# A nanobody against Glutaredoxin 3

The target, Glutaredoxin 3: MTKVMMYTLSTCPWCKKTKQWFNDRNIPFDFVDYDKAEKDEQKVIQDRVRKENLTLSFPIVYIDDKVIQGYSPDKYDEMMSKK

The starting nanobody, numbered sequentially along its chain: EVQLVESGGGLVQAGDSLRLSCTASGRTSSIQLMAWFRQAPGKEREFVSVILWDDGSADYADSVRGRFSISADSAKNTVYLQMNSLKPEDTAVYYCAVRLGSDNSYSGSGDDFYHWGQGTQVTVSS

Backbone model:
Amino acid sequence: MTKVMMYTLSTCPWCKKTKQWFNDRNIPFDFVDYDKAEKDEQKVIQDRVRKENLTLSFPIVYIDDKVIQGYSPDKYDEMMSKK
Amino acid sequence: EVQLVESGGGLVQAGDSLRLSCTASGRTSSIQLMAWFRQAPGKEREFVSVILWDDGSADYADSVRGRFSISADSAKNTVYLQMNSLKPEDTAVYYCAVRLGSDNSYSGSGDDFYHWGQGTQVTVSS
């Protein structure tokens, strides 16, 4: 089963649109709102984002072991098709 | 280059309403989103509200959610902030900001914005 997880902001319209895109297609996902996370978790996220050569800019969408930064339905479609 | 002009600030009493306007001019064809920030004396600038230019999707800081409403009139290149049930803690200089581009990701920080208005003062007395 494809595993989808994302880092988001609670105040970000693109994050809401991303969640809606997956919900509309009945694709389950987990998420963490970065702006609501405890400092320890924020540091873990910062370290992961840095290790992956990404900026701290949301949404960040993980589909299995692939990462897509930004609201990008075409890229989500591509990744879901390649599973 | 884009220029932003805010208006609508003033002195009001707690419980009152105000409507802020921000009009963009110049190279406006690549506006991606517009936002309101505010800065009270001695405090850091903080996020208030954001609207996506293409479909009007919006969001708000928790401190204003339910009281403030952001909207846009793309024909006039103008964004509005309707501020209802104002409280003394809403006292601040309110800044409009615009972000150009197409990358559809957001850090939640004012550092994402290169174009700012001059600010308009809102003062709410008790």
């Amino acid at each position: 089963m494809t595993k989808v997880m994302m880092y988001t902001l609670s105040t970000c319209p693109w994050c809401k649109k991303t969640k809606q895109w997956f919900n509309d297609r009945n694709i389950p996902f987990d998420f963490v709102d970065y702006d609501k996370a405890e400092k320890d978790e924020q540091k873990v996220i910062q370290d992961r984002v840095r290790k992956e050569n990404l900026t701290l800019s949301f949404p960040i969408v993980y589909i299995d072991d692939k990462v897509i930064q930004g609201y990008s339905p075409d890229k989500y479609d591509e990744m879901m098709s390649k599973k | 280059e884009v220029q932003l002009v805010e208006s609508g600030g003033g002195l009001v009493q707690a419980g009152d309403s105000l409507r802020l306007s921000c009009t963009a001019s110049g190279r406006t064809s690549s506006i991606q989103l517009m936002a309101w920030f505010r800065q009270a004396p001695g405090k850091e600038r903080e996020f208030v509200s954001v609207i996506l230019w293409d479909d009007g999707s919006a969001d708000y800081a928790d401190s204003v959610r339910g009281r403030f409403s952001i909207s846009a009139d793309s024909a006039k290149n103008t964004v509005y902030l309707q501020m209802n049930s104002l409280k003394p803690e809403d006292t601040a200089v309110y800044y409009c900001a615009v972000r150009l581009g197409s990358d559809n990701s957001y850090s939640g920080s004012g550092d994402d914005f290169y174009h700012w208005g001059q600010g308009t003062q809102v003062t709410v007395s008790s």

Every structure and every effect on binding described here is a computed prediction, not a measurement.

## CDR1 and CDR2

How would the binder fare with leucine 33 to isoleucine? Likely on par with the parent, here the starting design. Either side chain packs against the target's Trp14 from CDR1, so this hydrophobic contact seems indifferent to where the side chain branches.

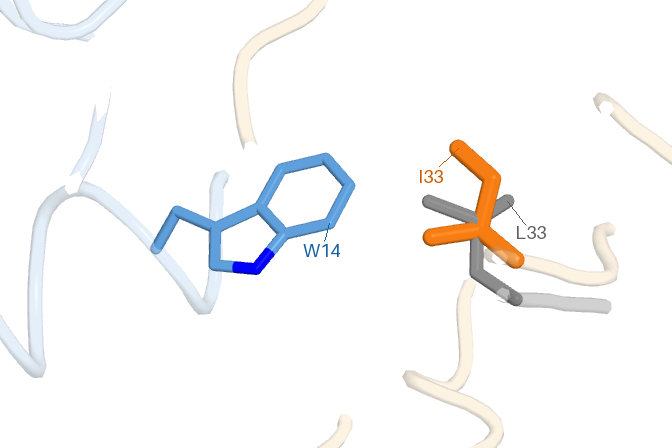
Leucine 33 to isoleucine beside the target's Trp14, with the old side chain gray, the new one orange and target residues blue. Here and below, any dashes link polar atoms that lie close in one sampled model; the text counts only contacts that most of the models share.

What happens to binding with leucine 52 to tyrosine? It is predicted to get far weaker. Leu52, in CDR2, rests on the target's Pro13 and Trp14, whereas the mutant cannot be placed reliably on the target. The ring may be too bulky for this spot.

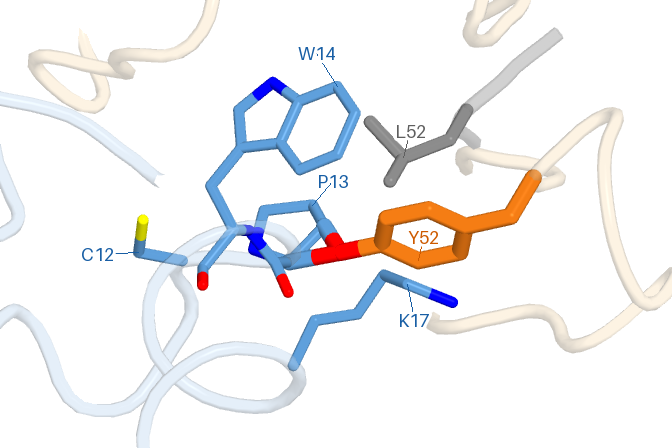
Leucine 52 to tyrosine, with the target's Pro13, Trp14 and Lys17.

Does aspartate 55 to glutamate compromise binding? Yes, the prediction is weaker. Glu55 preserves the CDR2 salt bridge to the target's Lys17 and also packs against it. The binder's Ala58 gains a backbone hydrogen bond to target Lys16, and its Arg65 no longer sits near that like charge. These apparent gains leave the setback unexplained.

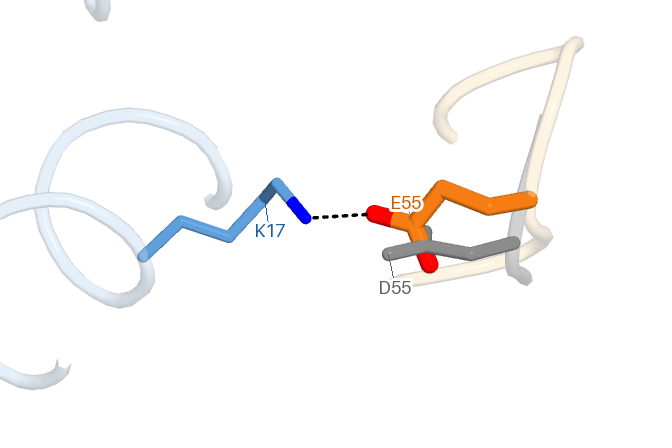
Aspartate 55 to glutamate, with the target's Lys17.

## The loops around the target's Cys12 and Trp14

How would the binder do with tyrosine 106 to tryptophan? Likely better, and this mutant becomes the parent. Both CDR3 residues pack on the target's Cys12 and Trp14, while their backbone hydrogen-bonds to its Ser57 and Phe58. With the partners unchanged, the broader ring may simply cover them better.

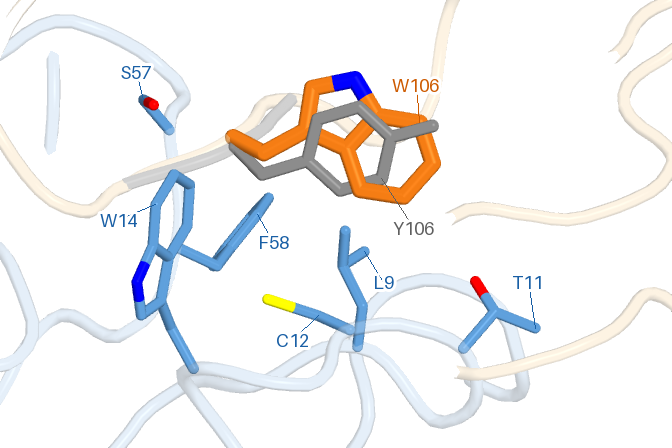
Tyrosine 106 to tryptophan, with the target's Cys12, Trp14, Ser57 and Phe58.

What does leucine 52 to isoleucine do to binding? Predicted binding hardly moves, so the parent stays. Isoleucine, equally large and nonpolar, takes over leucine's packing on the target's Pro13 and Trp14.

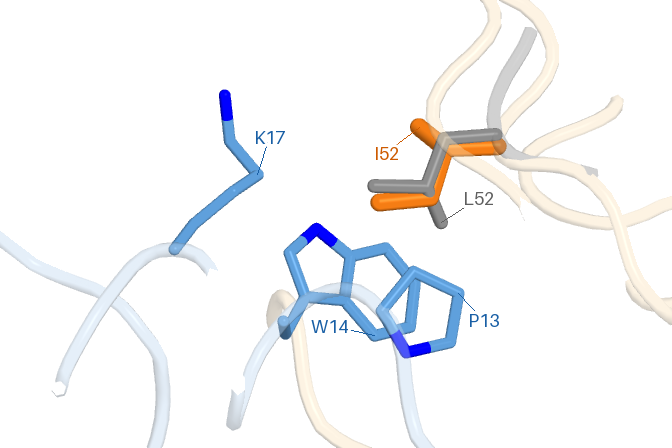
Leucine 52 to isoleucine, with the target's Pro13 and Trp14.

Does aspartate 54 to arginine hurt binding? No, it is expected to match the parent. Asp54, in CDR2, only grazes the target's Lys17, and arginine finds no lasting partner. The charge reversal probably lies too far out to matter.

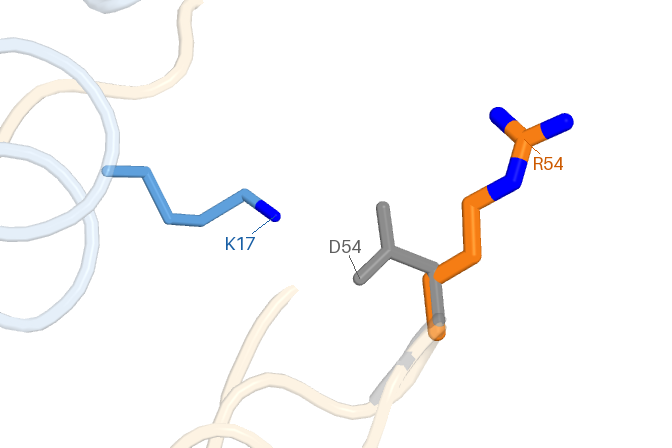
Aspartate 54 to arginine, with the target's Lys17.

Were the binder to carry tryptophan 106 to histidine, how would it fare? Likely far worse. His106 retains the packing on target Cys12 and Trp14 and the backbone hydrogen bonds, so no lost contact accounts for this. A smaller, more polar ring may be a poor cover for that nonpolar surface.

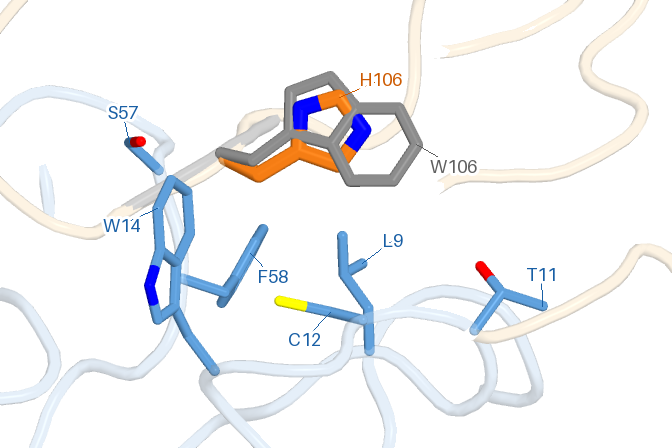
Tryptophan 106 to histidine, with the target's Cys12, Trp14, Ser57 and Phe58.

What happens with leucine 52 to proline? Modelled binding falls sharply. Proline still touches the target's Pro13 but no longer reaches Trp14, and a new salt bridge from the binder's Asp54 to target Lys17 does not make up the difference. Proline may also distort the CDR2 backbone.

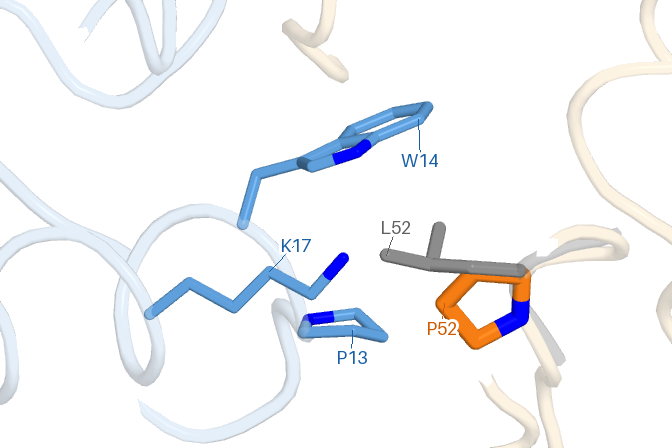
Leucine 52 to proline, with the target's Pro13, Trp14 and Lys17.

Does glutamine 32 to asparagine compromise binding? No, it is a predicted improvement and is carried forward. Gln32, in CDR1, packs on the target's Trp14, which the shorter asparagine merely brushes. Arg99 of CDR3 now lies against that ring, so the gain may come from making room for it.

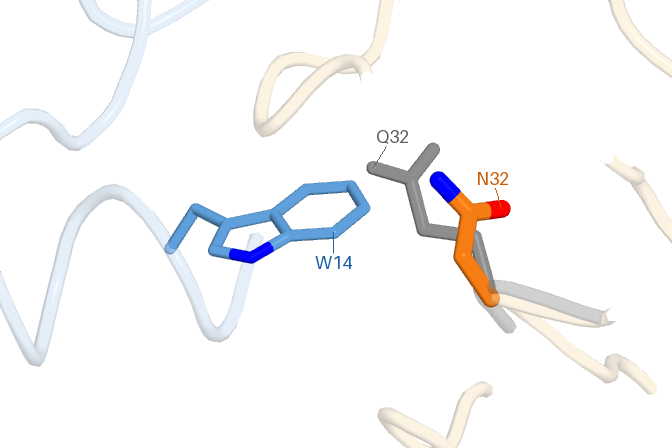
Glutamine 32 to asparagine, with the target's Trp14.

## Contacts across the three CDRs

How would a mutant combining aspartate 54 to asparagine, aspartate 59 to glutamate and arginine 99 to histidine fare? Likely far worse than the parent. In CDR2, Glu59 still touches the target's Thr11 and Pro13 but loses the packing and salt bridge with Lys16. His99 gives up target Trp14, and Asn54 has no stable partner, although the binder's Leu52 now reaches target Lys17. The losses at 59 and 99 are plausible causes, but cannot be separated.

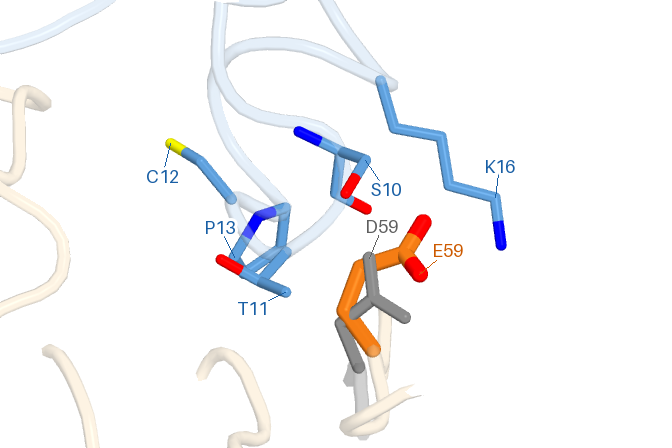
Aspartate 59 to glutamate, with the target's Thr11, Pro13 and Lys16.

What happens to binding with asparagine 32 to histidine, leucine 52 to asparagine and asparagine 104 to arginine? It is predicted to weaken greatly. His32 packs on the target's Trp14 while the binder's Arg99 leaves it. Polar Asn52 keeps Trp14 but loses target Pro13, as does the binder's Asp59. In CDR3, Arg104 retains its packing and its backbone pairing with target Tyr71, but lacks asparagine's side-chain hydrogen bond to that backbone. Any of the mutations could contribute.

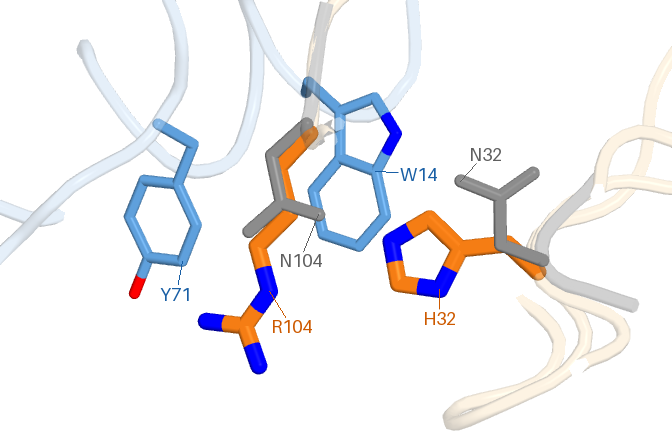
Asparagine 104 to arginine and asparagine 32 to histidine, with the target's Trp14 and Tyr71.

Does tryptophan 106 to tyrosine cost anything? No, this reversal is expected to match the parent, which keeps tryptophan. Position 106 holds the same contacts, though the binder's Arg99 slips off target Trp14. Tryptophan's earlier advantage does not show with Asn32 present, so it may depend on context.

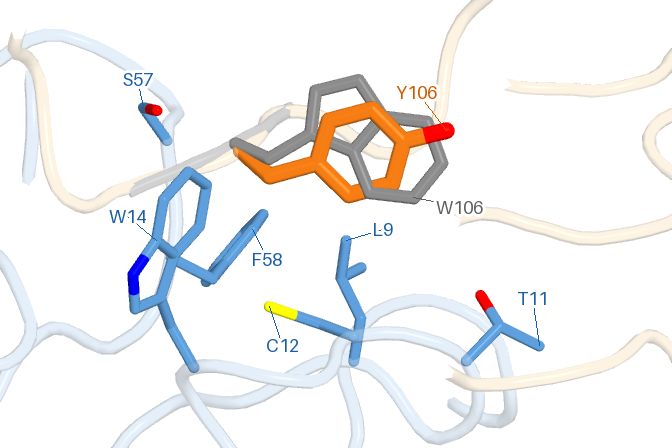
Tryptophan 106 to tyrosine, with the target's Cys12, Trp14, Ser57 and Phe58.

How would the binder fare with leucine 52 to isoleucine, serine 57 to valine and tryptophan 106 to phenylalanine? Likely better, and all three pass into the new parent. The binder's Ser57, in CDR2, only skims the target's Pro13 and Lys17, whereas valine packs on both. Ile52 preserves leucine's contacts, and Phe106 keeps target Cys12 and the backbone bonds but leaves Trp14.

Nearby, the binder's Ala58 gains a backbone hydrogen bond to target Lys16, and its Arg65 moves away from that lysine. Its Asp59 loses both target Pro13 and the Lys16 salt bridge. Valine's added packing is a plausible benefit, and Ile52 was neutral alone, but no single mutation can be credited.

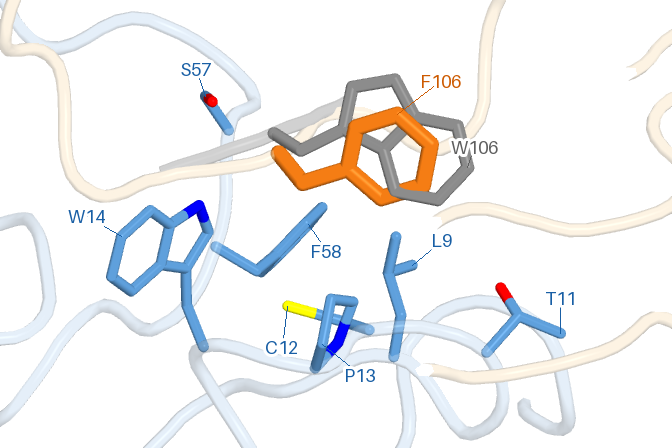
Tryptophan 106 to phenylalanine, with the target's Cys12, Trp14, Ser57 and Phe58.

## CDR2 and CDR3 against the target's loops

What does aspartate 59 to phenylalanine do to binding? The prediction is far weaker, with no trustworthy arrangement of the complex. In the parent, Asp59 packs on the target's Thr11 and Lys16 and hydrogen-bonds to the backbone of Cys12. Phenylalanine cannot make that bond and may crowd the site.

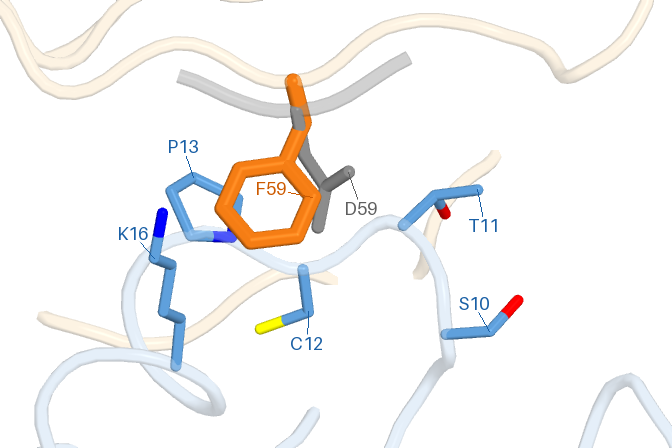
Aspartate 59 to phenylalanine, with the target's Thr11, Cys12 and Lys16.

Do valine 57 to phenylalanine, phenylalanine 106 to tyrosine and serine 107 to valine together compromise binding? Yes, severely, according to the prediction, and the mutant's placement is too uncertain to read contacts from. In the parent, Val57 sits on the target's Pro13 and Lys17, while Ser107 of CDR3 lightly touches the target's Leu9, Leu56 and Ser57. Tyr106 was tolerated earlier, so bulk at 57 or 107 is the likelier, though unproven, cause.

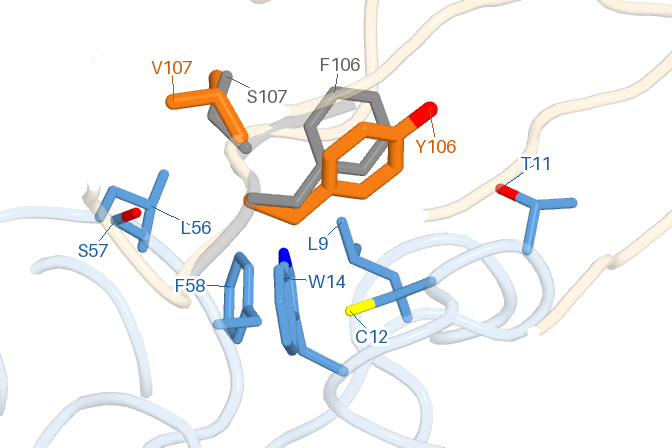
Phenylalanine 106 to tyrosine and serine 107 to valine, with the target's Leu9, Cys12, Leu56 and Ser57.

How would the binder do with phenylalanine 106 to glutamine? Likely far worse. Gln106 keeps the target's Cys12 and Phe58 and adds Leu9, but loses the backbone hydrogen bond to target Ser57. The binder's Gly108 gains a backbone pairing with target Leu56, yet its Val57 leaves Pro13 and its Asp59 releases Cys12 and Lys16. A large hydrophobic ring at 106 may help seat both loops.

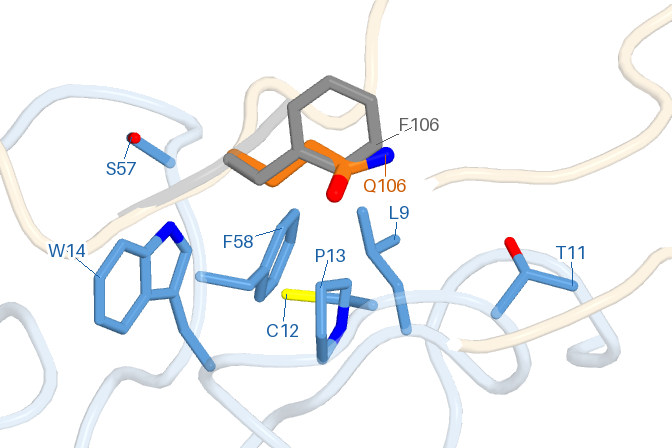
Phenylalanine 106 to glutamine, with the target's Leu9, Cys12, Ser57 and Phe58.

What happens with valine 57 to tyrosine, alanine 58 to valine and serine 105 to phenylalanine? Predicted binding gets weaker. Tyr57 holds the target's Lys17 but not Pro13, while Val58 keeps the backbone bond to Lys16. In CDR3, Phe105 trades packing on target Phe58 for Gly70 and forfeits serine's hydrogen bond to target Ser57. The binder's Phe106 also loses its bond to that serine, though it now reaches Trp14. The new rings may disturb the fit, but their effects are not isolated.

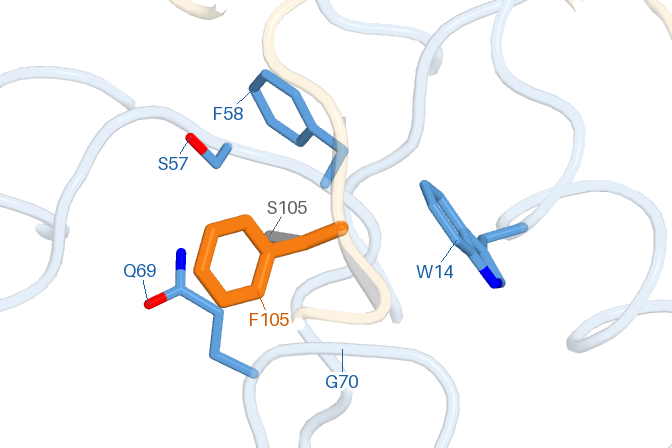
Serine 105 to phenylalanine, with the target's Ser57, Phe58 and Gly70.

Does valine 50 to arginine harm binding? Yes, the predicted loss is large, and no dependable binding position emerges. Val50, in CDR2, packs on the target's Pro13, where a long, charged side chain probably finds neither room nor a partner.

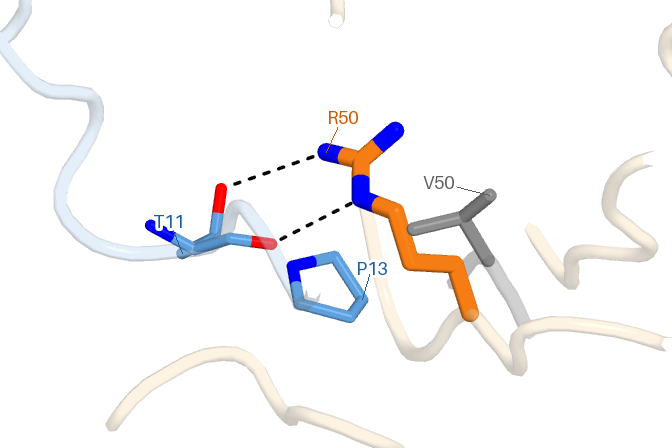
Valine 50 to arginine, with the target's Thr11 and Pro13.

## The whole interface

The best design differs from the start by glutamine 32 to asparagine, leucine 52 to isoleucine, serine 57 to valine and tyrosine 106 to phenylalanine. It is predicted to bind far better than the starting nanobody, with a confidently modelled interface.

Its sequence: EVQLVESGGGLVQAGDSLRLSCTASGRTSSINLMAWFRQAPGKEREFVSVIIWDDGVADYADSVRGRFSISADSAKNTVYLQMNSLKPEDTAVYYCAVRLGSDNSFSGSGDDFYHWGQGTQVTVSS

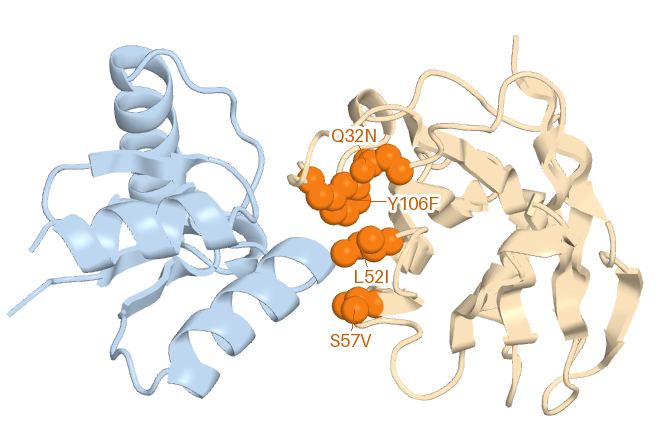
The final complex, with the target pale blue, the binder pale orange and the side chains that differ from the start as orange spheres.

The predictions favor compact hydrophobic side chains around the target's Pro13 and Trp14: valine at binder positions 50 and 57, and leucine or isoleucine at 33 and 52. At 32, asparagine is preferred to glutamine. Position 106 wants phenylalanine, tyrosine or tryptophan over the target's Cys12, with its backbone bonded to the target's Ser57 and Phe58.

Short polar residues complete the favored interface. The binder's Asp55 pairs with target Lys17, Asp59 with the Cys12 backbone, Asn104 with the Tyr71 backbone and Ser105 with Ser57. From the framework, Phe47, Asp62 and Arg65 meet the target's Thr11, Lys36 and Ser10 respectively, though none of them was varied.

The predictions argue against arginine at 50, tyrosine or proline at 52, glutamate at 55, phenylalanine at 59, and histidine or glutamine at 106. Rings at 57 and 105, glutamate at 59 and arginine at 104 are also suspect, but appear only alongside other mutations.